Researcher: A lone phenylalanine, in a loop just past a strand, marks this site on the Na+-translocating membrane potential-generating system MpsC domain-containing protein from Spirochaetota.

The target sequence, possibly a single domain, is: MKSDAAQLMRVAEEVLKYFYIRGSRSVKVSYDFGEERSFCAVSAKDILLEAKDEAYLRHVFDGPVQPEIANYYGTLVGRRRDELEMELVGTMAELEDLQNEEGLGVVLVLSRREMEYRSAHKK

The starting 68-residue minibinder is: QEILEIFAEFTAIATEFLEEDGKYGTFTIHIEIFDEDDDDDDDDEEYIIIYVYDRFGIIIAALRLLIQ

The two are predicted to dock like this:
Amino acid sequence: MKSDAAQLMRVAEEVLKYFYIRGSRSVKVSYDFGEERSFCAVSAKDILLEAKDEAYLRHVFDGPVQPEIANYYGTLVGRRRDELEMELVGTMAELEDLQNEEGLGVVLVLSRREMEYRSAHKK
Amino acid sequence: QEILEIFAEFTAIATEFLEEDGKYGTFTIHIEIFDEDDDDDDDDEEYIIIYVYDRFGIIIAALRLLIQ
Repeated sequence: MKSDAAQLMRVAEEVLKYFYIRGSRSVKVSYDFGEERSFCAVSAKDILLEAKDEAYLRHVFDGPVQPEIANYYGTLVGRRRDELEMELVGTMAELEDLQNEEGLGVVLVLSRREMEYRSAHKK
Repeated sequence: QEILEIFAEFTAIATEFLEEDGKYGTFTIHIEIFDEDDDDDDDDEEYIIIYVYDRFGIIIAALRLLIQ
């Protein structure tokens, strides 16, 4: 439990850093930790992403989660966070929604299946 | 660099609430970075406020950091 939550929080931290680098000065991160799947939403109402940056984020989180790679790099994250790039964190969570609209700002919603639930329910 | 330390405190606050309340629930962490405007000099005085809210919108922790 703590490991799965810690990984989702690490992903949210990287996204928050990304928004800060893009000029945001006010970022909110909301978490919803559940039994089957946990979610986070990172929002920055004071910025908008260019189309290329939006496409980049969609690409980063488009692939499936790769548990073997995520577990290995997750154990290294606490040592040097600046070595984790967005592509690495993209292997740790799935994209649920990305909003990038004038007046509303940027919101990225990510999710991650709890590993205990996956093991217990199936096969 | 100081931003990385703030991210670490952000994570630590969230982890503490998860460990104490069991693992289920919703909470929000809001980080704002403020520049002091101007007045003159001292343009290095940025500060960060972090609030943690529970699912009902009640602040359950707050932290304020001065960044140099």

Modeller: Every structure and outcome here is a model's prediction, untested by experiment. The starting binder has no reliable pose. Each variant is compared with the parent, the best design so far.

Researcher: How does E19S+H30E affect the binder's affinity?

Modeller: It has no discernible predicted effect. The edits remove a negative charge from a loop and add one to the first strand, but the pose stays uncertain. Neither is kept.

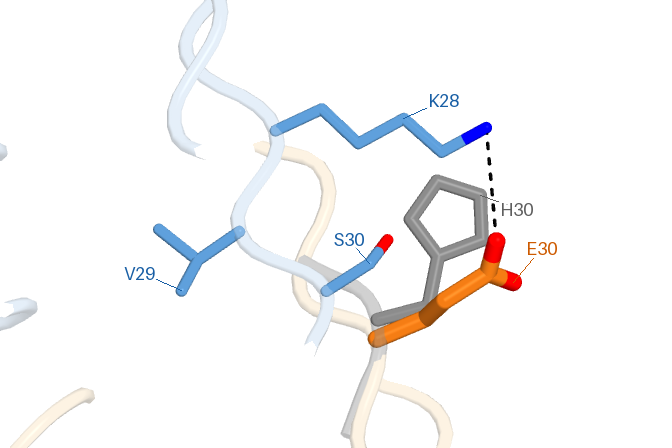
H30E near target K28, V29 and S30, with the old binder laid onto the new pose, the old side chain gray, the new orange and target residues blue. Dashes in these pictures mark polar contacts in a single prediction; some don't hold up in repeat predictions, and the text doesn't count them.

Researcher: Does K23Y+E32Q do anything to binding at all?

Modeller: Not really, it is predicted to be neutral. A loop lysine becomes aromatic and a strand glutamate loses its charge, without settling where the binder sits. The parent stays.

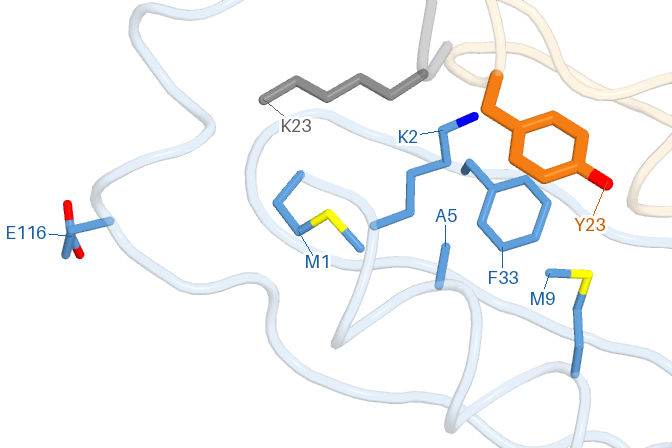
K23Y with target residues including M1, K2 and F33.

Researcher: Does the K23E+F27W variant lose affinity?

Modeller: No, predicted affinity is about the same. Reversing the loop charge and enlarging a strand aromatic still gives no dependable pose, so neither edit carries forward.

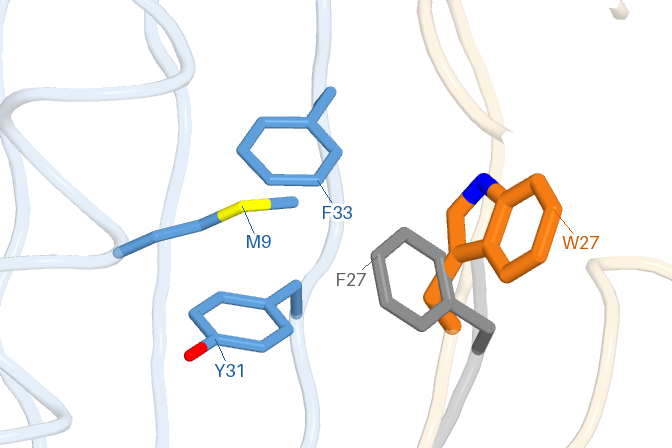
F27W with target M9, Y31 and F33.

Researcher: What is the effect of F7W+L18I?

Modeller: Predicted affinity decreases, and the pair is dropped. Both edits lie in the first helix, one adding bulk and the other branching near the backbone. With both poses uncertain, contacts cannot explain the loss.

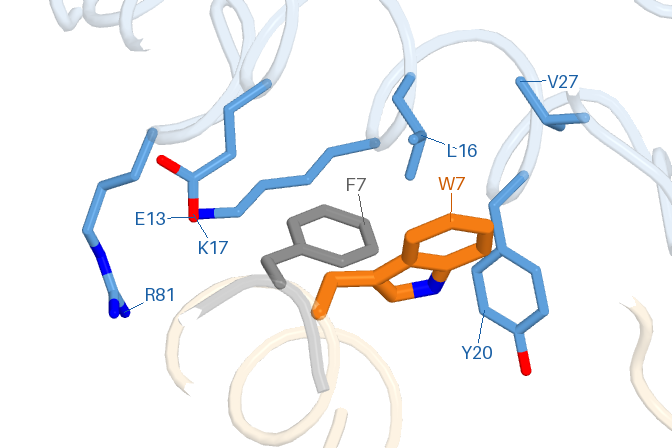
F7W with target residues including E13, L16, K17 and Y20.

Researcher: Does F10L+K23W change binding?

Modeller: Not noticeably, in the model. The helix loses an aromatic ring and the loop gains one, yet the binder's placement remains unresolved. The starting design is still the parent.

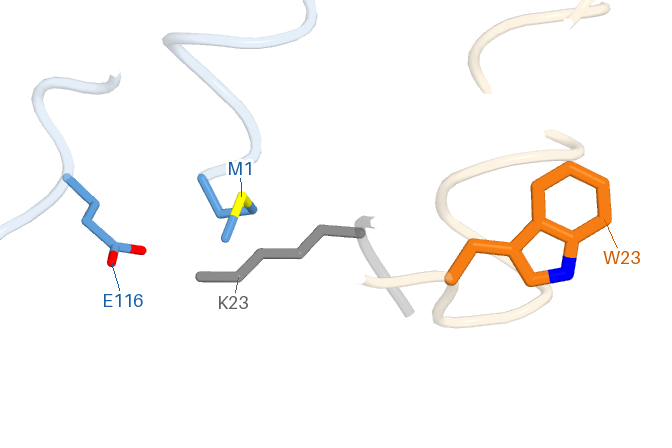
K23W with target M1 and E116.

Researcher: Does G25N cost any affinity?

Modeller: No, it brings a large predicted gain and becomes the parent. The binder now has a defined pose, with N25, in the loop before its first strand, forming a backbone-to-backbone hydrogen bond with target F33. Since the bond does not use the side chain, replacing flexible glycine may help by restricting the loop's shape.

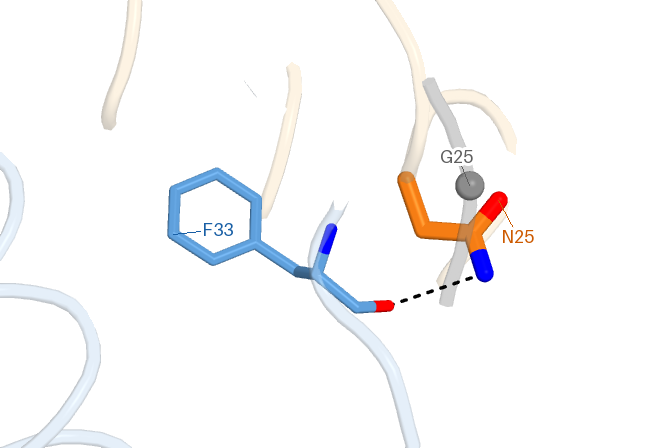
G25N with target F33.

Researcher: Evaluate N25P+H30E on that parent.

Modeller: Predicted affinity falls sharply, so the pair is discarded. Here binder P25 loses the backbone bond and only grazes target Y31 and F33. Binder E30 still rests against target K28 but lacks histidine's hydrogen bond to S26. The binder's helix also loses contacts with target E13, L16 and K17, despite new packing at M9 and D32. This variant cannot separate the two edits.

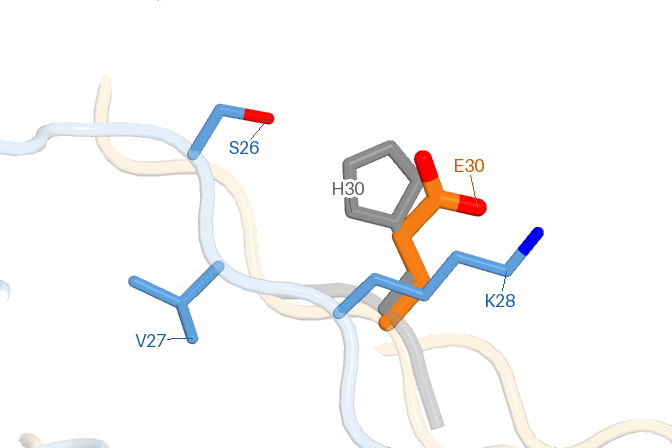
H30E with target S26, V27 and K28.

Researcher: Does Q1N+N25V do anything to binding?

Modeller: Yes, it weakens predicted binding and is dropped. Binder position 1 makes no lasting contact either way, while V25 keeps the backbone bond and adds packing against target F33. However, binder F7 shifts from target K17 to V29, binder F10 leaves target L16, and binder T11 loses its hydrogen bond to target E13. Those helix changes may outweigh the local gain.

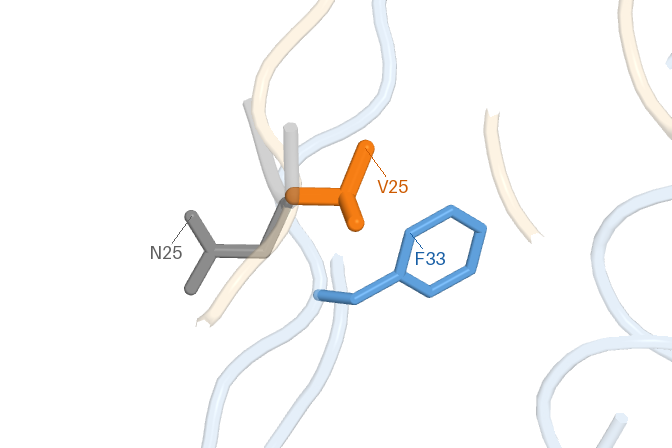
N25V with target F33.

Researcher: Does the F17A+D35P variant lose affinity?

Modeller: Yes, it is predicted to, and the parent stays. Binder helix position 17 has no stable target contact, while strand position 35 loses a faint touch with target R25. The helix contacts shift as in the previous variant. Removing a large side chain or putting proline in a strand could disturb the binder's own fold.

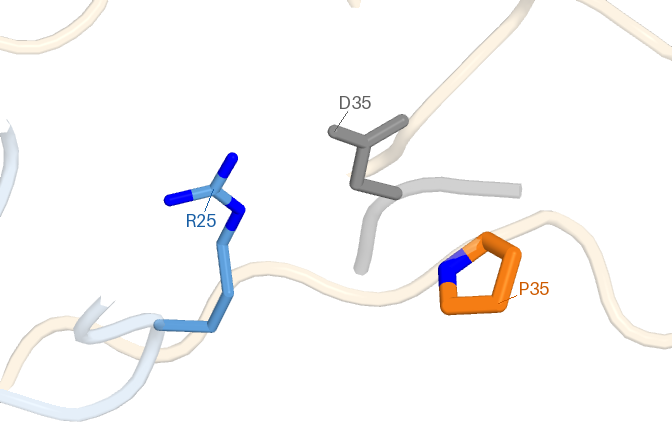
D35P with target R25.

Researcher: How does Y24K affect affinity?

Modeller: Computed affinity decreases, so tyrosine stays. Neither residue at this binder loop position holds a steady contact with the target, which leaves the loss unexplained.

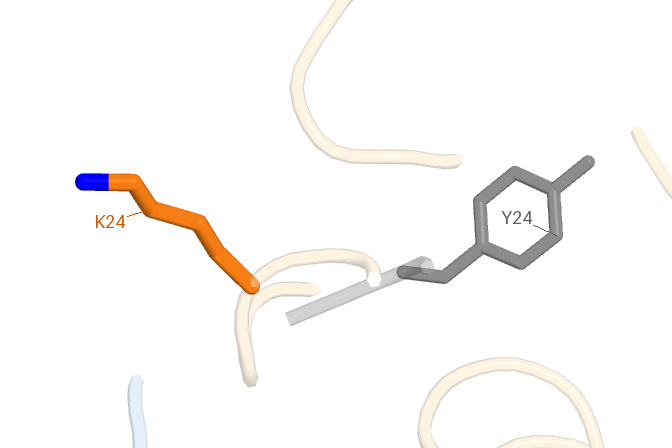
Y24K, with the old binder laid onto the new pose and no target residue near enough to draw.

Researcher: Does E36Y matter to binding?

Modeller: Not really, it is modelled as neutral and is not kept. This binder loop position has no lasting contact as either an acid or an aromatic, consistent with that indifference.

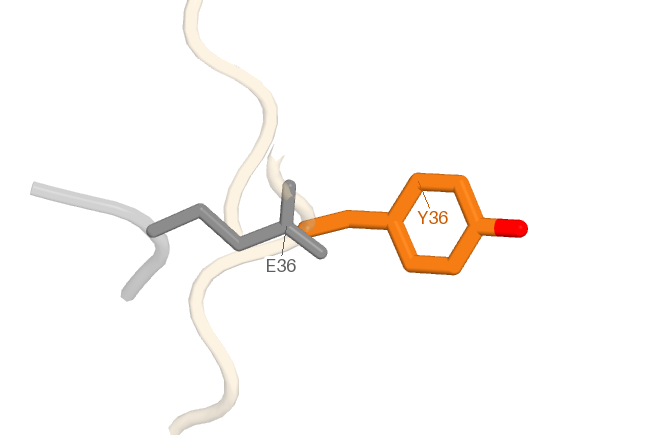
E36Y, with the old binder laid onto the new pose and no target residue within drawing range.

Researcher: Is affinity lost with T15Y+I31L?

Modeller: No, predicted affinity rises, and this becomes the parent. In the binder's helix, T15 only brushes target M9, whereas Y15 nestles against M1, A5, M9 and F33. In the strand, binder L31 keeps isoleucine's packing against target L16 and its backbone bond to V27. Binder E16 also gains a hydrogen bond to target M1, though some helix contacts elsewhere disappear. A large ring covering a nonpolar patch is a plausible cause, but neither edit is isolated.

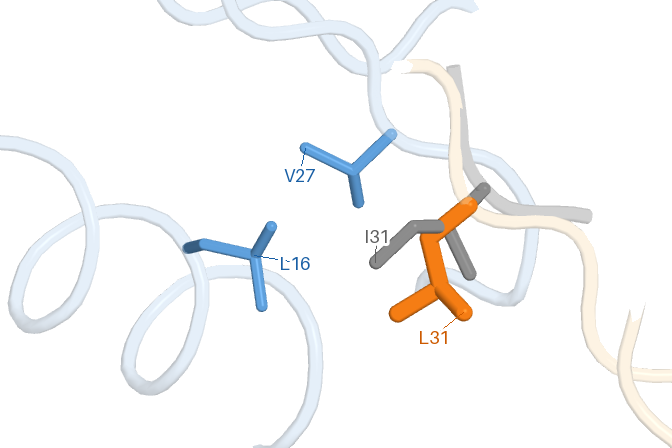
I31L with target L16 and V27.

Researcher: Evaluate Y24K on this new parent.

Modeller: There is no discernible effect on predicted affinity, and it is not kept. Binder K24 lies near target K2, yet the like charges bring no evident penalty. The cost of this edit apparently depends on the parent.

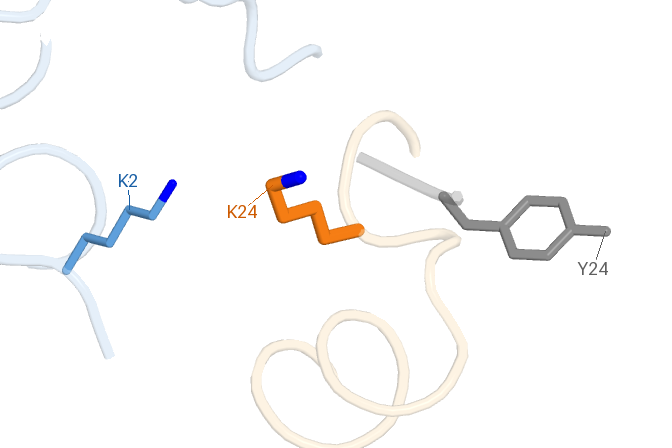
Y24K with target K2.

Researcher: Does E16F do anything to binding?

Modeller: Yes, modelled binding weakens, so glutamate stays. Binder E16 touches target M1 and hydrogen-bonds to its backbone. A phenylalanine side chain cannot make that bond and finds no steady contact, while neighbouring Y15 loses target M1 and A5. The glutamate may hold the target's N-terminus against the helix.

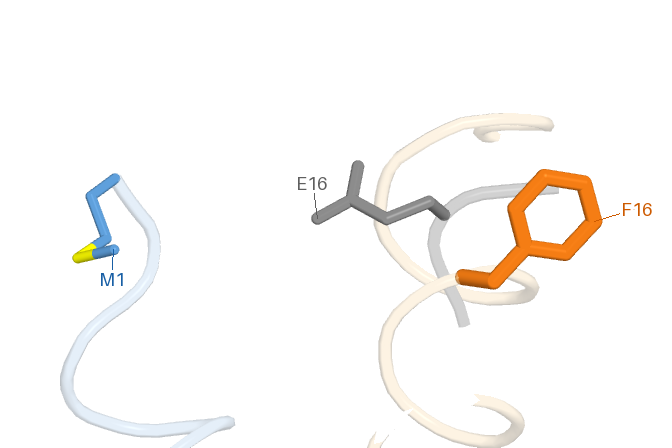
E16F with target M1.

Researcher: Does the K23P+E32N variant lose affinity?

Modeller: No, predicted affinity is preserved. Binder loop position 23 remains without a stable contact. Strand position 32 goes from skimming target R25 and S26 to hydrogen-bonding with S26, but the pair brings no net benefit and is not kept.

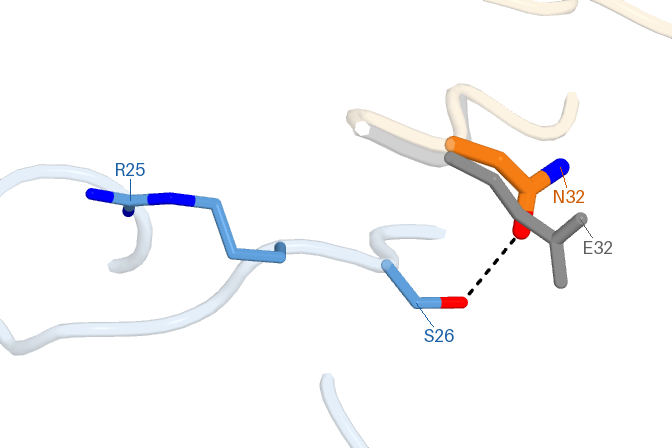
E32N with target R25 and S26.

Researcher: What effect does T26R have?

Modeller: None is discernible in the predicted affinity. At the start of the binder's strand, threonine's hydrogen bond to target D32 gives way to arginine's salt bridge and packing. The cost of desolvating and ordering a long charged side chain may cancel the attraction. Threonine stays.

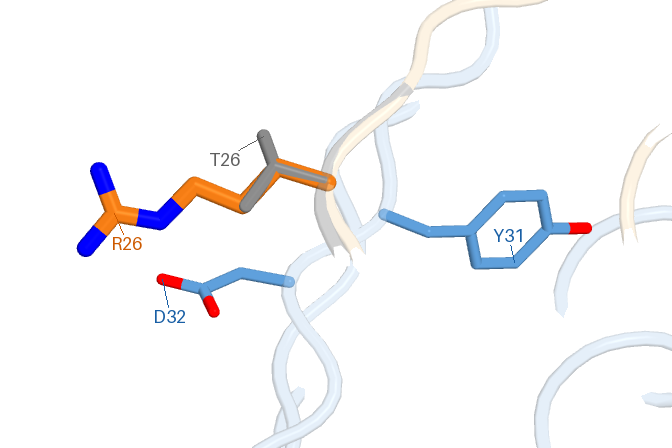
T26R with target Y31 and D32.

Researcher: Does Q1D+N25P change binding at all?

Modeller: Yes, it strengthens predicted binding and becomes the parent. Binder D1, like Q1, has no lasting contact. P25 keeps the backbone bond to target F33 and adds packing against it, while binder Y24 gains contact with target E35. Proline has no backbone NH, but its carbonyl can accept a hydrogen bond. Its rigid ring may suit the loop in this parent, unlike in the earlier proline variant, though a contribution from Q1D cannot be excluded.

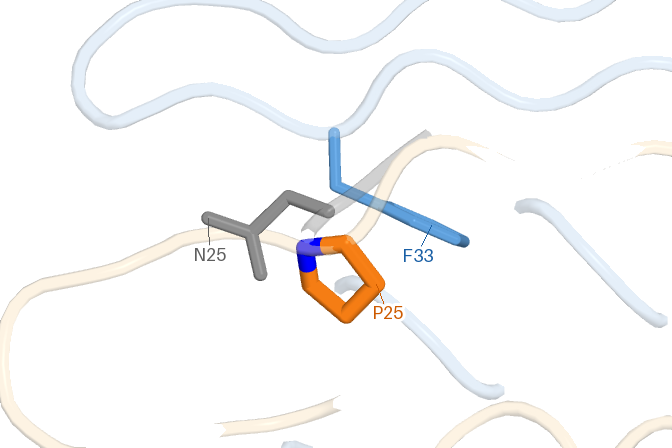
N25P with target F33.

Researcher: Does H30E alone cost affinity?

Modeller: No, computed affinity holds, and the parent stays. Binder E30 gives up the hydrogen bond to target S26 but still lies against K28, so that bond seems dispensable here. This variant carries both P25 and E30, which suggests their earlier large loss depends on the surrounding sequence.

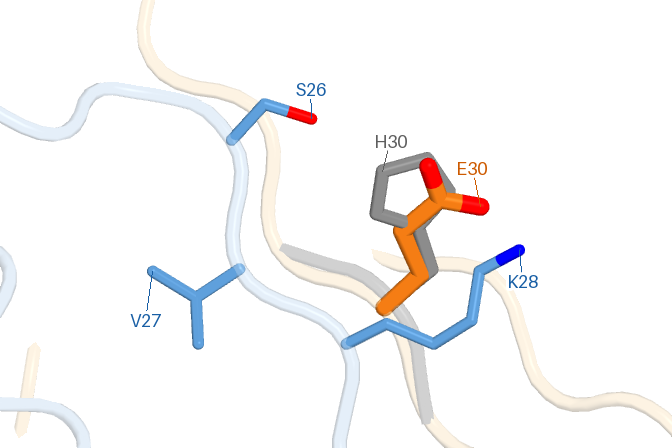
H30E with target S26, V27 and K28.

Researcher: Which design is best overall?

Modeller: The one carrying Q1D+T15Y+G25P+I31L relative to the start, with proline reached by way of asparagine. It is predicted to bind far better than the starting design, through a confidently modelled interface.

Its sequence is: DEILEIFAEFTAIAYEFLEEDGKYPTFTIHLEIFDEDDDDDDDDEEYIIIYVYDRFGIIIAALRLLIQ

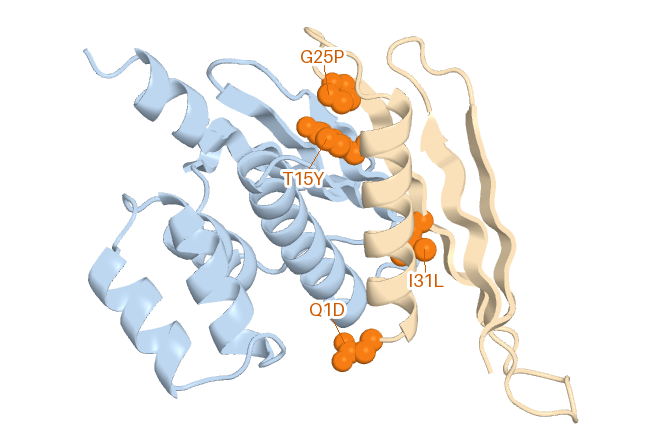
The final complex, with the target pale blue, the binder pale orange and side chains that differ from the start as orange spheres.

Researcher: What does this target want from a binder?

Modeller: The predictions favor a strand paired with the target's own. Binder P25, F27, I29, L31 and I33 make backbone hydrogen bonds to target F33, Y31, V29, V27 and R25, respectively. Nonpolar side chains accompany that pairing, with binder F27 against target Y31 and F33, binder L31 against target L16, and binder I33 against target Y20. The binder's small polar T26 and T28 hydrogen-bond to target D32 and S30.

They also favor a helix alongside, with binder L4, F7 and T11 lying along the target's helix. The best design has an aromatic at position 15 for the patch around target M9 and F33, and a hydrogen-bond acceptor at 16 for the backbone of target M1. At binder position 25, asparagine or proline can serve, but proline appears in both a gain and a large loss, so its context matters.

The predictions argue against glycine at 25 and phenylalanine at 16, and for keeping tyrosine over lysine at 24. They show no gain from variants adding a salt bridge at 26 or a hydrogen bond at 32, so an extra polar contact is not enough reason to expect tighter binding.